# Reviewing a minibinder against a bacterial multi-ubiquitin domain

The target is a multi-ubiquitin domain-containing protein from Pseudomonadota, possibly just one domain of it.

Target sequence: MTNAAQHATKIVLNLDEIEVHQEKLTYAQLVHLAYPQDPPADTSDFIYTITITYPDGESLSLARGDKPVPVKEGMVCHVRKTGRS

Starting binder: MISLDELTKDVKRLDGRMEKARSSSEWRRIFKRANILIKSAKEIIRKEPDNAKKAKMLLRILKLFRLEAKIQVKKFEALEAEEEEEEEEDFN

Modelled complex:
């Protein structure tokens, strides 16, 4: 039984384990995954804080306009609304 | 040593405190709390093999909370210092 859904990757987002199919994720994509009922992050009144840690221990913050980050099995992401800018 | 269930509840509570925190003092308390919970997670990983997988996930989340709190402490300290300077200028 071969997994025909290609390369789903398990990540942790806001305490939930989820599967994603993208090789990279943008700020807007991560916000949408965390808050699927919110309007698109690029037009949102809210500023989101995104922090990411990879299994090797490297951490980074991701802001609107930053390059997409690579998706790796077991990476941990936290997306938090920080209010309007 | 707290249980895995207690640790999970404490992590969720800490997440909620981060949403409400609006001062460097509150973020410093969040930073200290994250460090305490990190120690608890490490103890569970070592002492409770059946719970180690979930405890390792919580540990990584707590390290993110600690990193964010460190950043927010510095941000709010700078804002609070600017507010004090503006009050002195208005007085004079």

The site is mostly a surface of strands, including target Thr51, Thr53, Val76, His78 and Arg80, with Leu15 on a loop. The 92-residue binder meets it with helices 1 and 3.

Nothing here is measured in a lab: structures and outcomes alike are computed. Each trial mutates the parent sequence, meaning the best binder so far.

## 1. E19R

Binder Glu19, on helix 1, only grazes target Arg80. With arginine here, predicted binding is greatly improved, and the variant becomes the parent sequence. Arg19 hydrogen-bonds to target Asn14, Tyr35 and the Val79 backbone, and packs against Arg80. Its reach and multiple hydrogen-bond donors may explain the gain.

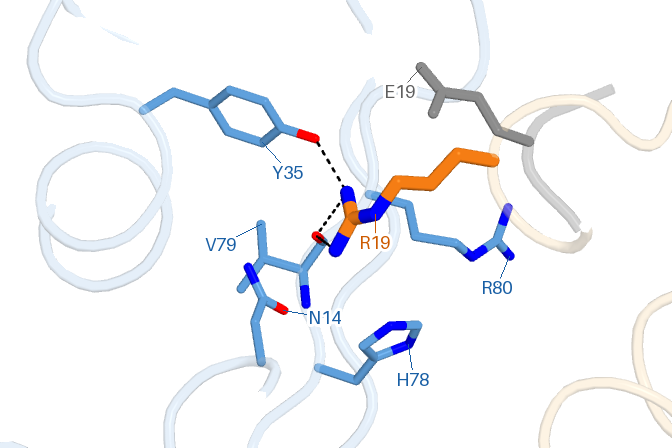
E19R beside target Asn14, Tyr35, Val79 and Arg80, with the old side chain gray, the new one orange and target residues blue. The close-ups each come from a single predicted structure, whose polar contacts are dashed; a bond that most other predictions lack is treated as absent in the text.

## 2. Q72N

Binder Gln72, on helix 3, makes marginal contact with target Arg80. Shortening it to asparagine is computed to be highly unfavorable. No reliable bound arrangement emerges, and so faint an original contact does not explain why.

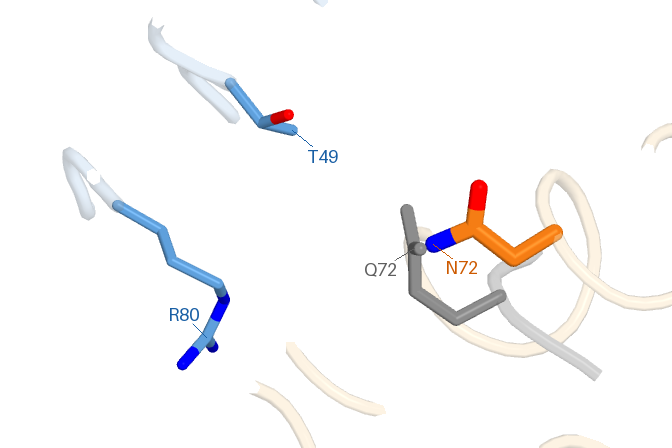
Q72N with target Thr49 and Arg80.

## 3. L64T and K75R

On helix 3, binder Leu64 rests against target Thr51, Thr53, Val76, Cys77 and His78, while Lys75 has no lasting contact. Predicted affinity is higher, and both mutations enter the parent sequence.

Thr64 keeps much of the packing and hydrogen-bonds to target Thr53, including through backbone. Arg75 hydrogen-bonds to the target Thr82 backbone. A small hydroxyl-bearing residue plausibly suits this threonine-rich strand, but either mutation could supply the gain.

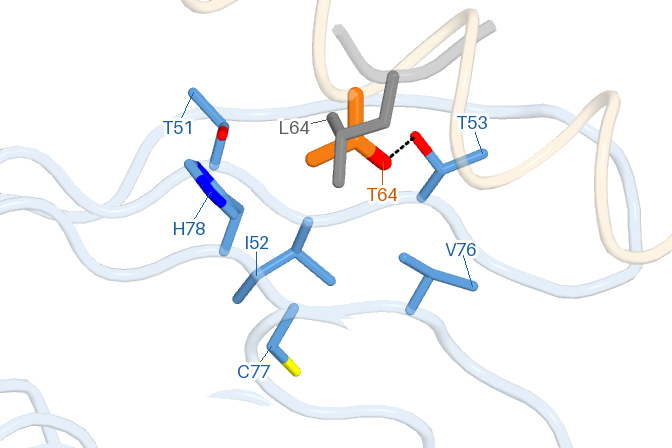
L64T with target Thr51, Thr53, Val76 and His78.

## 4. L67Q

Binder Leu67, on helix 3, lies against target Thr51, Ser59 and Leu60. The glutamine variant is predicted to bind far more weakly. Gln67 keeps the first two contacts but loses target Leu60, suggesting that a polar amide is a poor substitute for hydrophobic packing. Binder Arg75 also comes close to target Arg80, a possible repulsion.

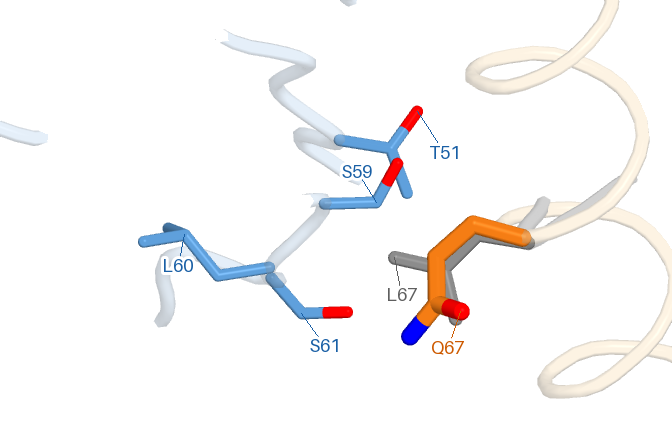
L67Q with target Thr51, Ser59 and Leu60.

## 5. R22Y and L67R

Binder Arg22 sits in a loop without a stable target contact; Leu67 packs against target Thr51, Ser59 and Leu60. The pair is predicted to impair binding severely. Tyr22 finds no partner, and Arg67 touches the same residues as leucine. Placing a charge against target Leu60 may be costly, though the two effects cannot be separated.

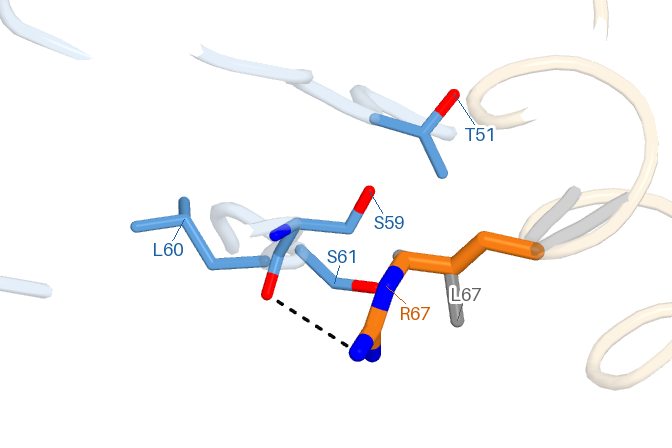
L67R with target Thr51, Ser59 and Leu60.

## 6. I61L

Binder Ile61, on helix 3, contacts the hydrophobic target residues Leu15 and Val76. With leucine, predicted affinity is much lower. Leu61 has the same partners, so the contacts do not explain the loss. The position of the side-chain branch may matter to the fit.

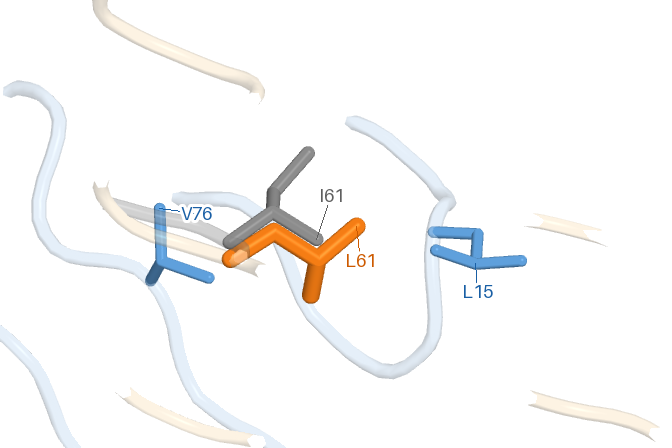
I61L with target Leu15 and Val76.

## 7. K63F and T64A

On helix 3, binder Lys63 leans on target Thr53; Thr64 hydrogen-bonds to that residue and packs against Thr51, Val76 and His78. Predicted binding is reduced. Phe63 adds contact with target Gly57, while Ala64 keeps Thr51 and makes backbone hydrogen bonds but loses Val76 and His78. Removing threonine's bulk and hydroxyl could be responsible, as could adding the ring.

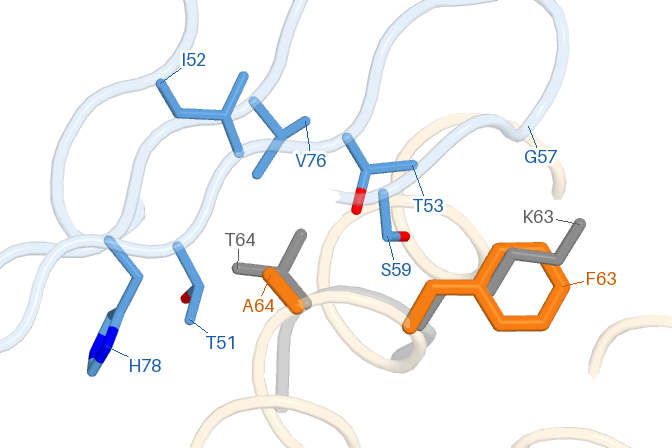
K63F and T64A with target Thr51, Thr53, Gly57, Val76 and His78.

## 8. R60E

Binder Arg60, on helix 3, lies along target Thr53, Pro55 and Val76 and hydrogen-bonds to the Gly74 backbone. Glutamate is computed to be strongly unfavorable, and the binder cannot be placed with confidence. A shorter, acidic side chain cannot donate a hydrogen bond to a backbone carbonyl, which probably contributes.

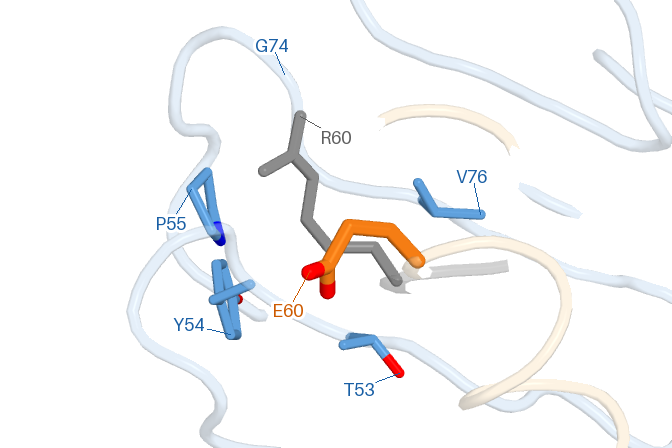
R60E with target Thr53, Pro55, Gly74 and Val76.

## 9. D15N and L67Q

Binder Asp15, on helix 1, touches target Leu15, and Leu67 contacts target Thr51, Ser59 and Leu60. Predicted binding is sharply reduced. Asn15 adds hydrogen bonds to target His78 and Arg80, but Gln67 again loses Leu60. Given trial 4, L67Q is probably enough to explain the drop.

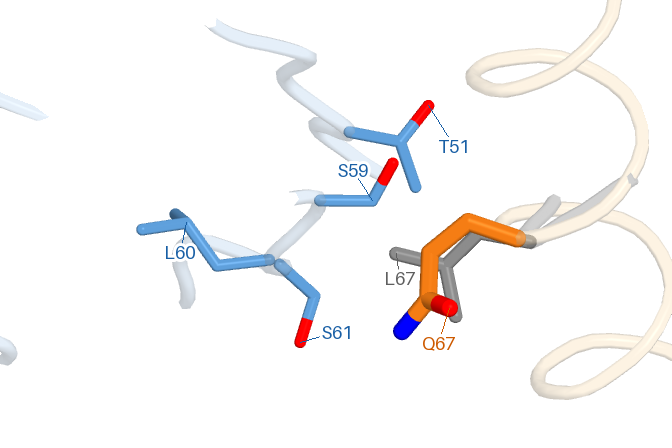
L67Q with target Thr51, Ser59, Leu60 and Ser61.

## 10. D15N

Binder Asp15, resting against target Leu15, now becomes asparagine on its own. Predicted binding is essentially unchanged, and the parent sequence stays. Asn15 keeps that contact without the hydrogen bonds seen in trial 9. The charge appears dispensable in this background, which supports attributing that earlier loss to L67Q.

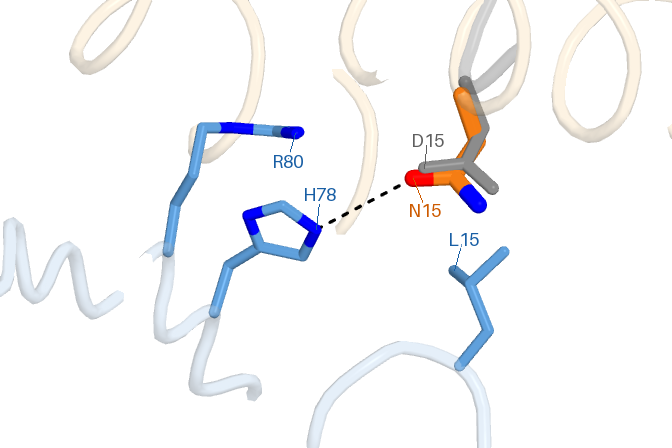
D15N with target Leu15, His78 and Arg80.

## 11. R60A

Alanine replaces binder Arg60, which spans target Thr53, Pro55 and Val76 and reaches the Gly74 backbone. The variant is predicted to bind much more weakly. Ala60 stays against Thr53 and Val76, with a backbone hydrogen bond to Thr53, but loses Pro55 and Gly74. Since a neutral replacement also suffers, arginine's reach and hydrogen bonding probably matter beyond simply avoiding a negative charge.

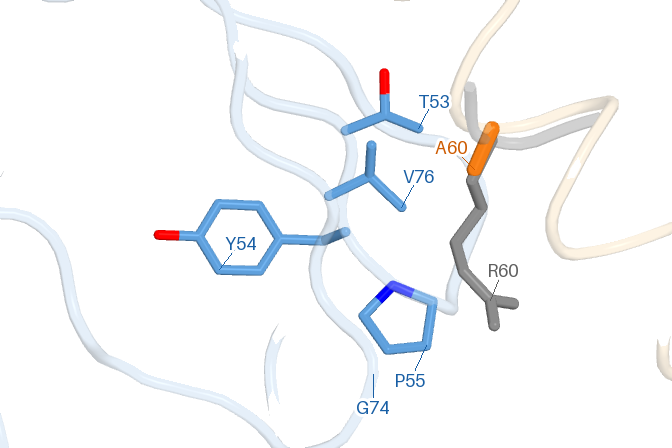
R60A with target Thr53, Pro55, Gly74 and Val76.

## 12. R19S and R75L

In this parent sequence, binder Arg19 merely brushes target Arg80, while Arg75 hydrogen-bonds to the target Thr82 backbone. Predicted affinity is about the same, and neither mutation is kept. Ser19 is marginally in touch with target Arg80, and Leu75 with Thr49. Unless the effects cancel, neither arginine is essential here.

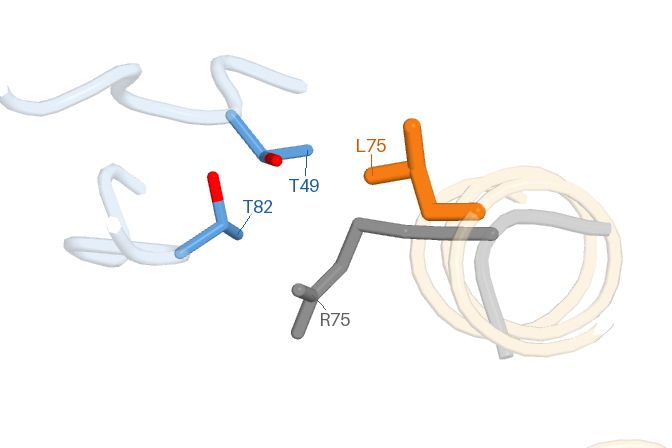
R75L with target Thr49 and Thr82.

## 13. Q72N

Binder Gln72 now hydrogen-bonds to target Thr49. This time, asparagine leaves predicted binding roughly unchanged and is not adopted. Asn72 has no persistent contact, while binder Asp15 gains a salt bridge to target Arg80. The contrast with trial 2 suggests that the interface has become more tolerant since L64T and K75R.

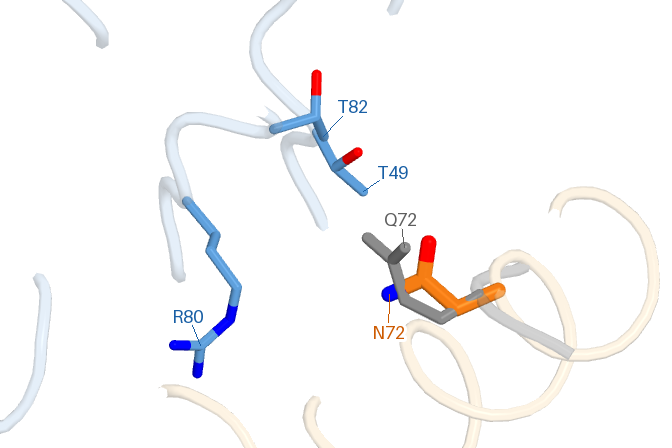
Q72N with target Thr49, Arg80 and Thr82.

## 14. K63D and L67M

Binder Lys63 contacts target Thr53, and Leu67 contacts target Thr51, Ser59 and Leu60. Together the mutations are predicted to impair binding greatly. Asp63 and Met67 keep those partners, and methionine adds target Ser61, but binder Thr64 loses a hydrogen bond to Thr53. Either the charge reversal or the loss of leucine's branched shape could be the cause.

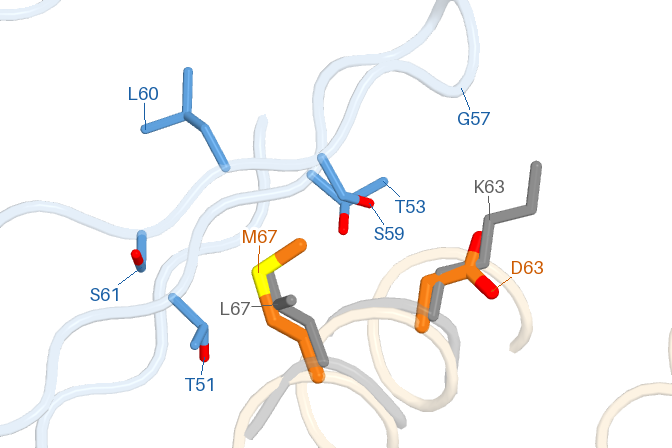
K63D and L67M with target Thr51, Thr53, Ser59, Leu60 and Ser61.

## 15. E68S

Binder Glu68, on helix 3, packs against target Thr51, hydrogen-bonds to His78 and forms a salt bridge with Arg80. Serine is computed to be about neutral, so the parent sequence stands. Ser68 only skims target Thr49, Thr51 and His78. The salt bridge may be worth little, or a new backbone hydrogen bond between binder Thr64 and target Thr51 may compensate.

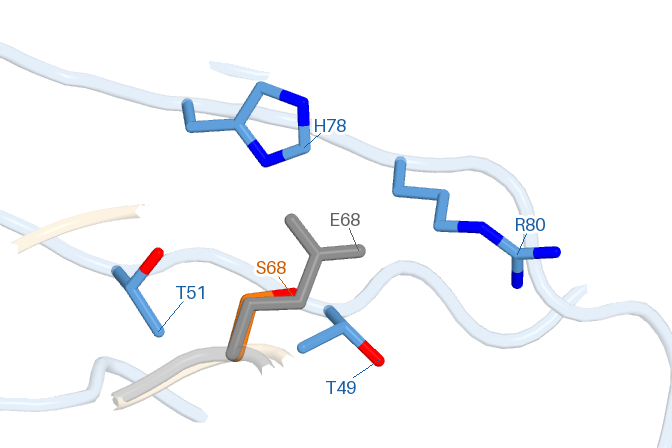
E68S with target Thr49, Thr51, His78 and Arg80.

## 16. R19D

Binder Arg19 has only a glancing contact with target Arg80. The aspartate variant is predicted to bind more tightly and becomes the parent sequence. Asp19 forms a salt bridge with Arg80, and binder Asp15 gains one too, along with hydrogen bonds to target His78 and Arg80.

Paired acids plausibly suit this positive residue. Yet arginine outperformed glutamate in trial 1, so charge alone is not the explanation; side-chain length and the surrounding sequence probably matter too.

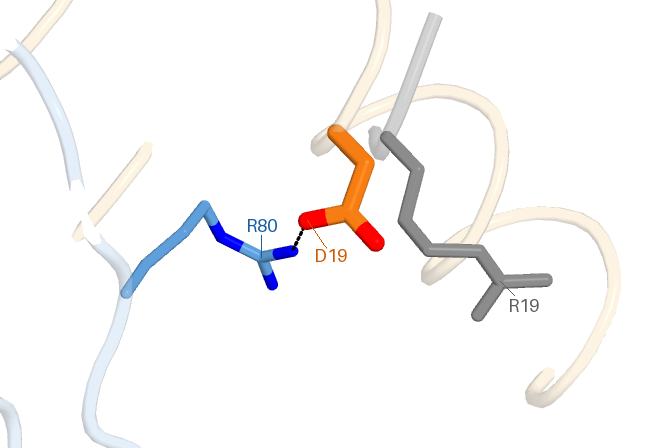
R19D with target Arg80.

## 17. T64N

Binder Thr64 packs against target Thr51 and Val76 and hydrogen-bonds to Thr53. With asparagine, predicted affinity hardly moves, and threonine is retained. Asn64 hydrogen-bonds to the target backbone at Thr51, Ile52, Thr53 and Val76, but no longer packs against Val76. The added bonds may just offset that loss and the cost of burying an amide.

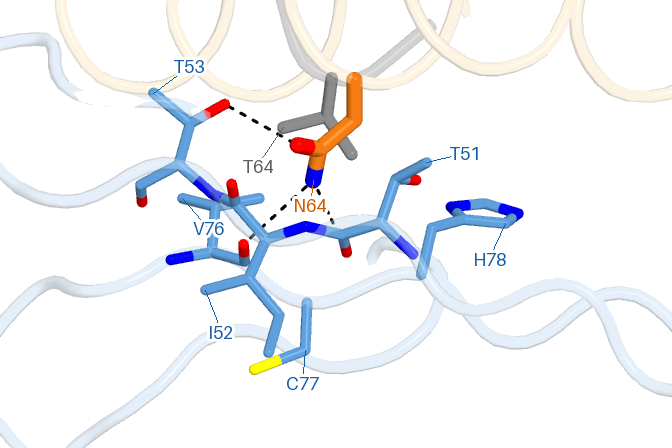
T64N with target Thr51, Ile52, Thr53 and Val76.

## 18. D15Q and R60F

Binder Asp15 contacts target Leu15, His78 and Arg80, while Arg60 packs against target Thr53 and Val76 and hydrogen-bonds to the Gly74 backbone. Predicted binding is reduced. Gln15 keeps Leu15 and His78 but loses Arg80. Phe60 covers Thr53, Pro55, Gly57 and Val76 but gives up the Gly74 bond. Broader packing apparently fails to make up for the lost polar contacts, though neither mutation is isolated.

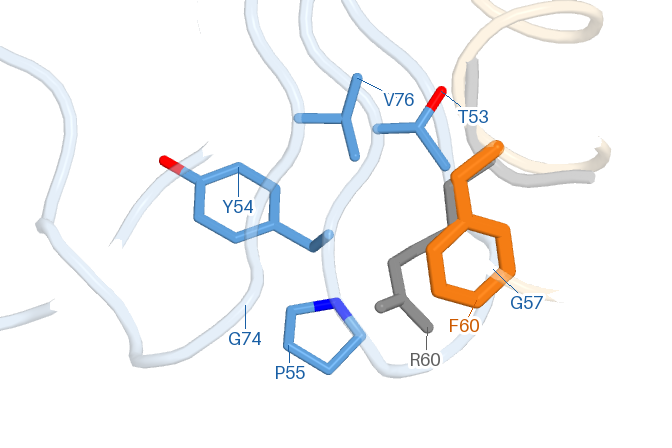
R60F with target Thr53, Pro55, Gly57, Gly74 and Val76.

## What the predictions favor

The best design comes from trial 16. It differs from the start by E19D, L64T and K75R, and its predicted binding is greatly improved.

Final binder: MISLDELTKDVKRLDGRMDKARSSSEWRRIFKRANILIKSAKEIIRKEPDNAKKAKMLLRILKTFRLEAKIQVKRFEALEAEEEEEEEEDFN

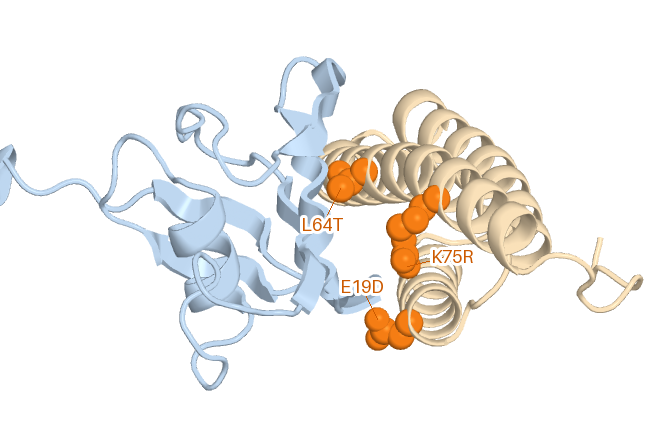
The final complex, with the target pale blue, the binder pale orange and side chains that differ from the start as orange spheres.

The predictions favor an interface carried by helix 3. Binder position 60 is best served by arginine, reaching across target Thr53 and Val76 to the Gly74 backbone. Position 61 prefers isoleucine against target Leu15 and Val76, and position 67 leucine against target Thr51, Ser59 and Leu60. Position 64 accepts a compact polar residue, threonine or asparagine, that hydrogen-bonds to the strand around target Thr53. On helix 1, aspartate at 19 is favored opposite target Arg80, supported by binder Asp15.

Binder positions 68, 72 and 75 appear more forgiving, although tolerance at 72 depends on the background and 75 is never tested alone. The predictions argue against glutamate or alanine at 60, leucine at 61 and glutamine at 67. Arginine or methionine at 67, alanine at 64, phenylalanine at 60 and replacements of Lys63 also warrant caution, though they are tested only in pairs.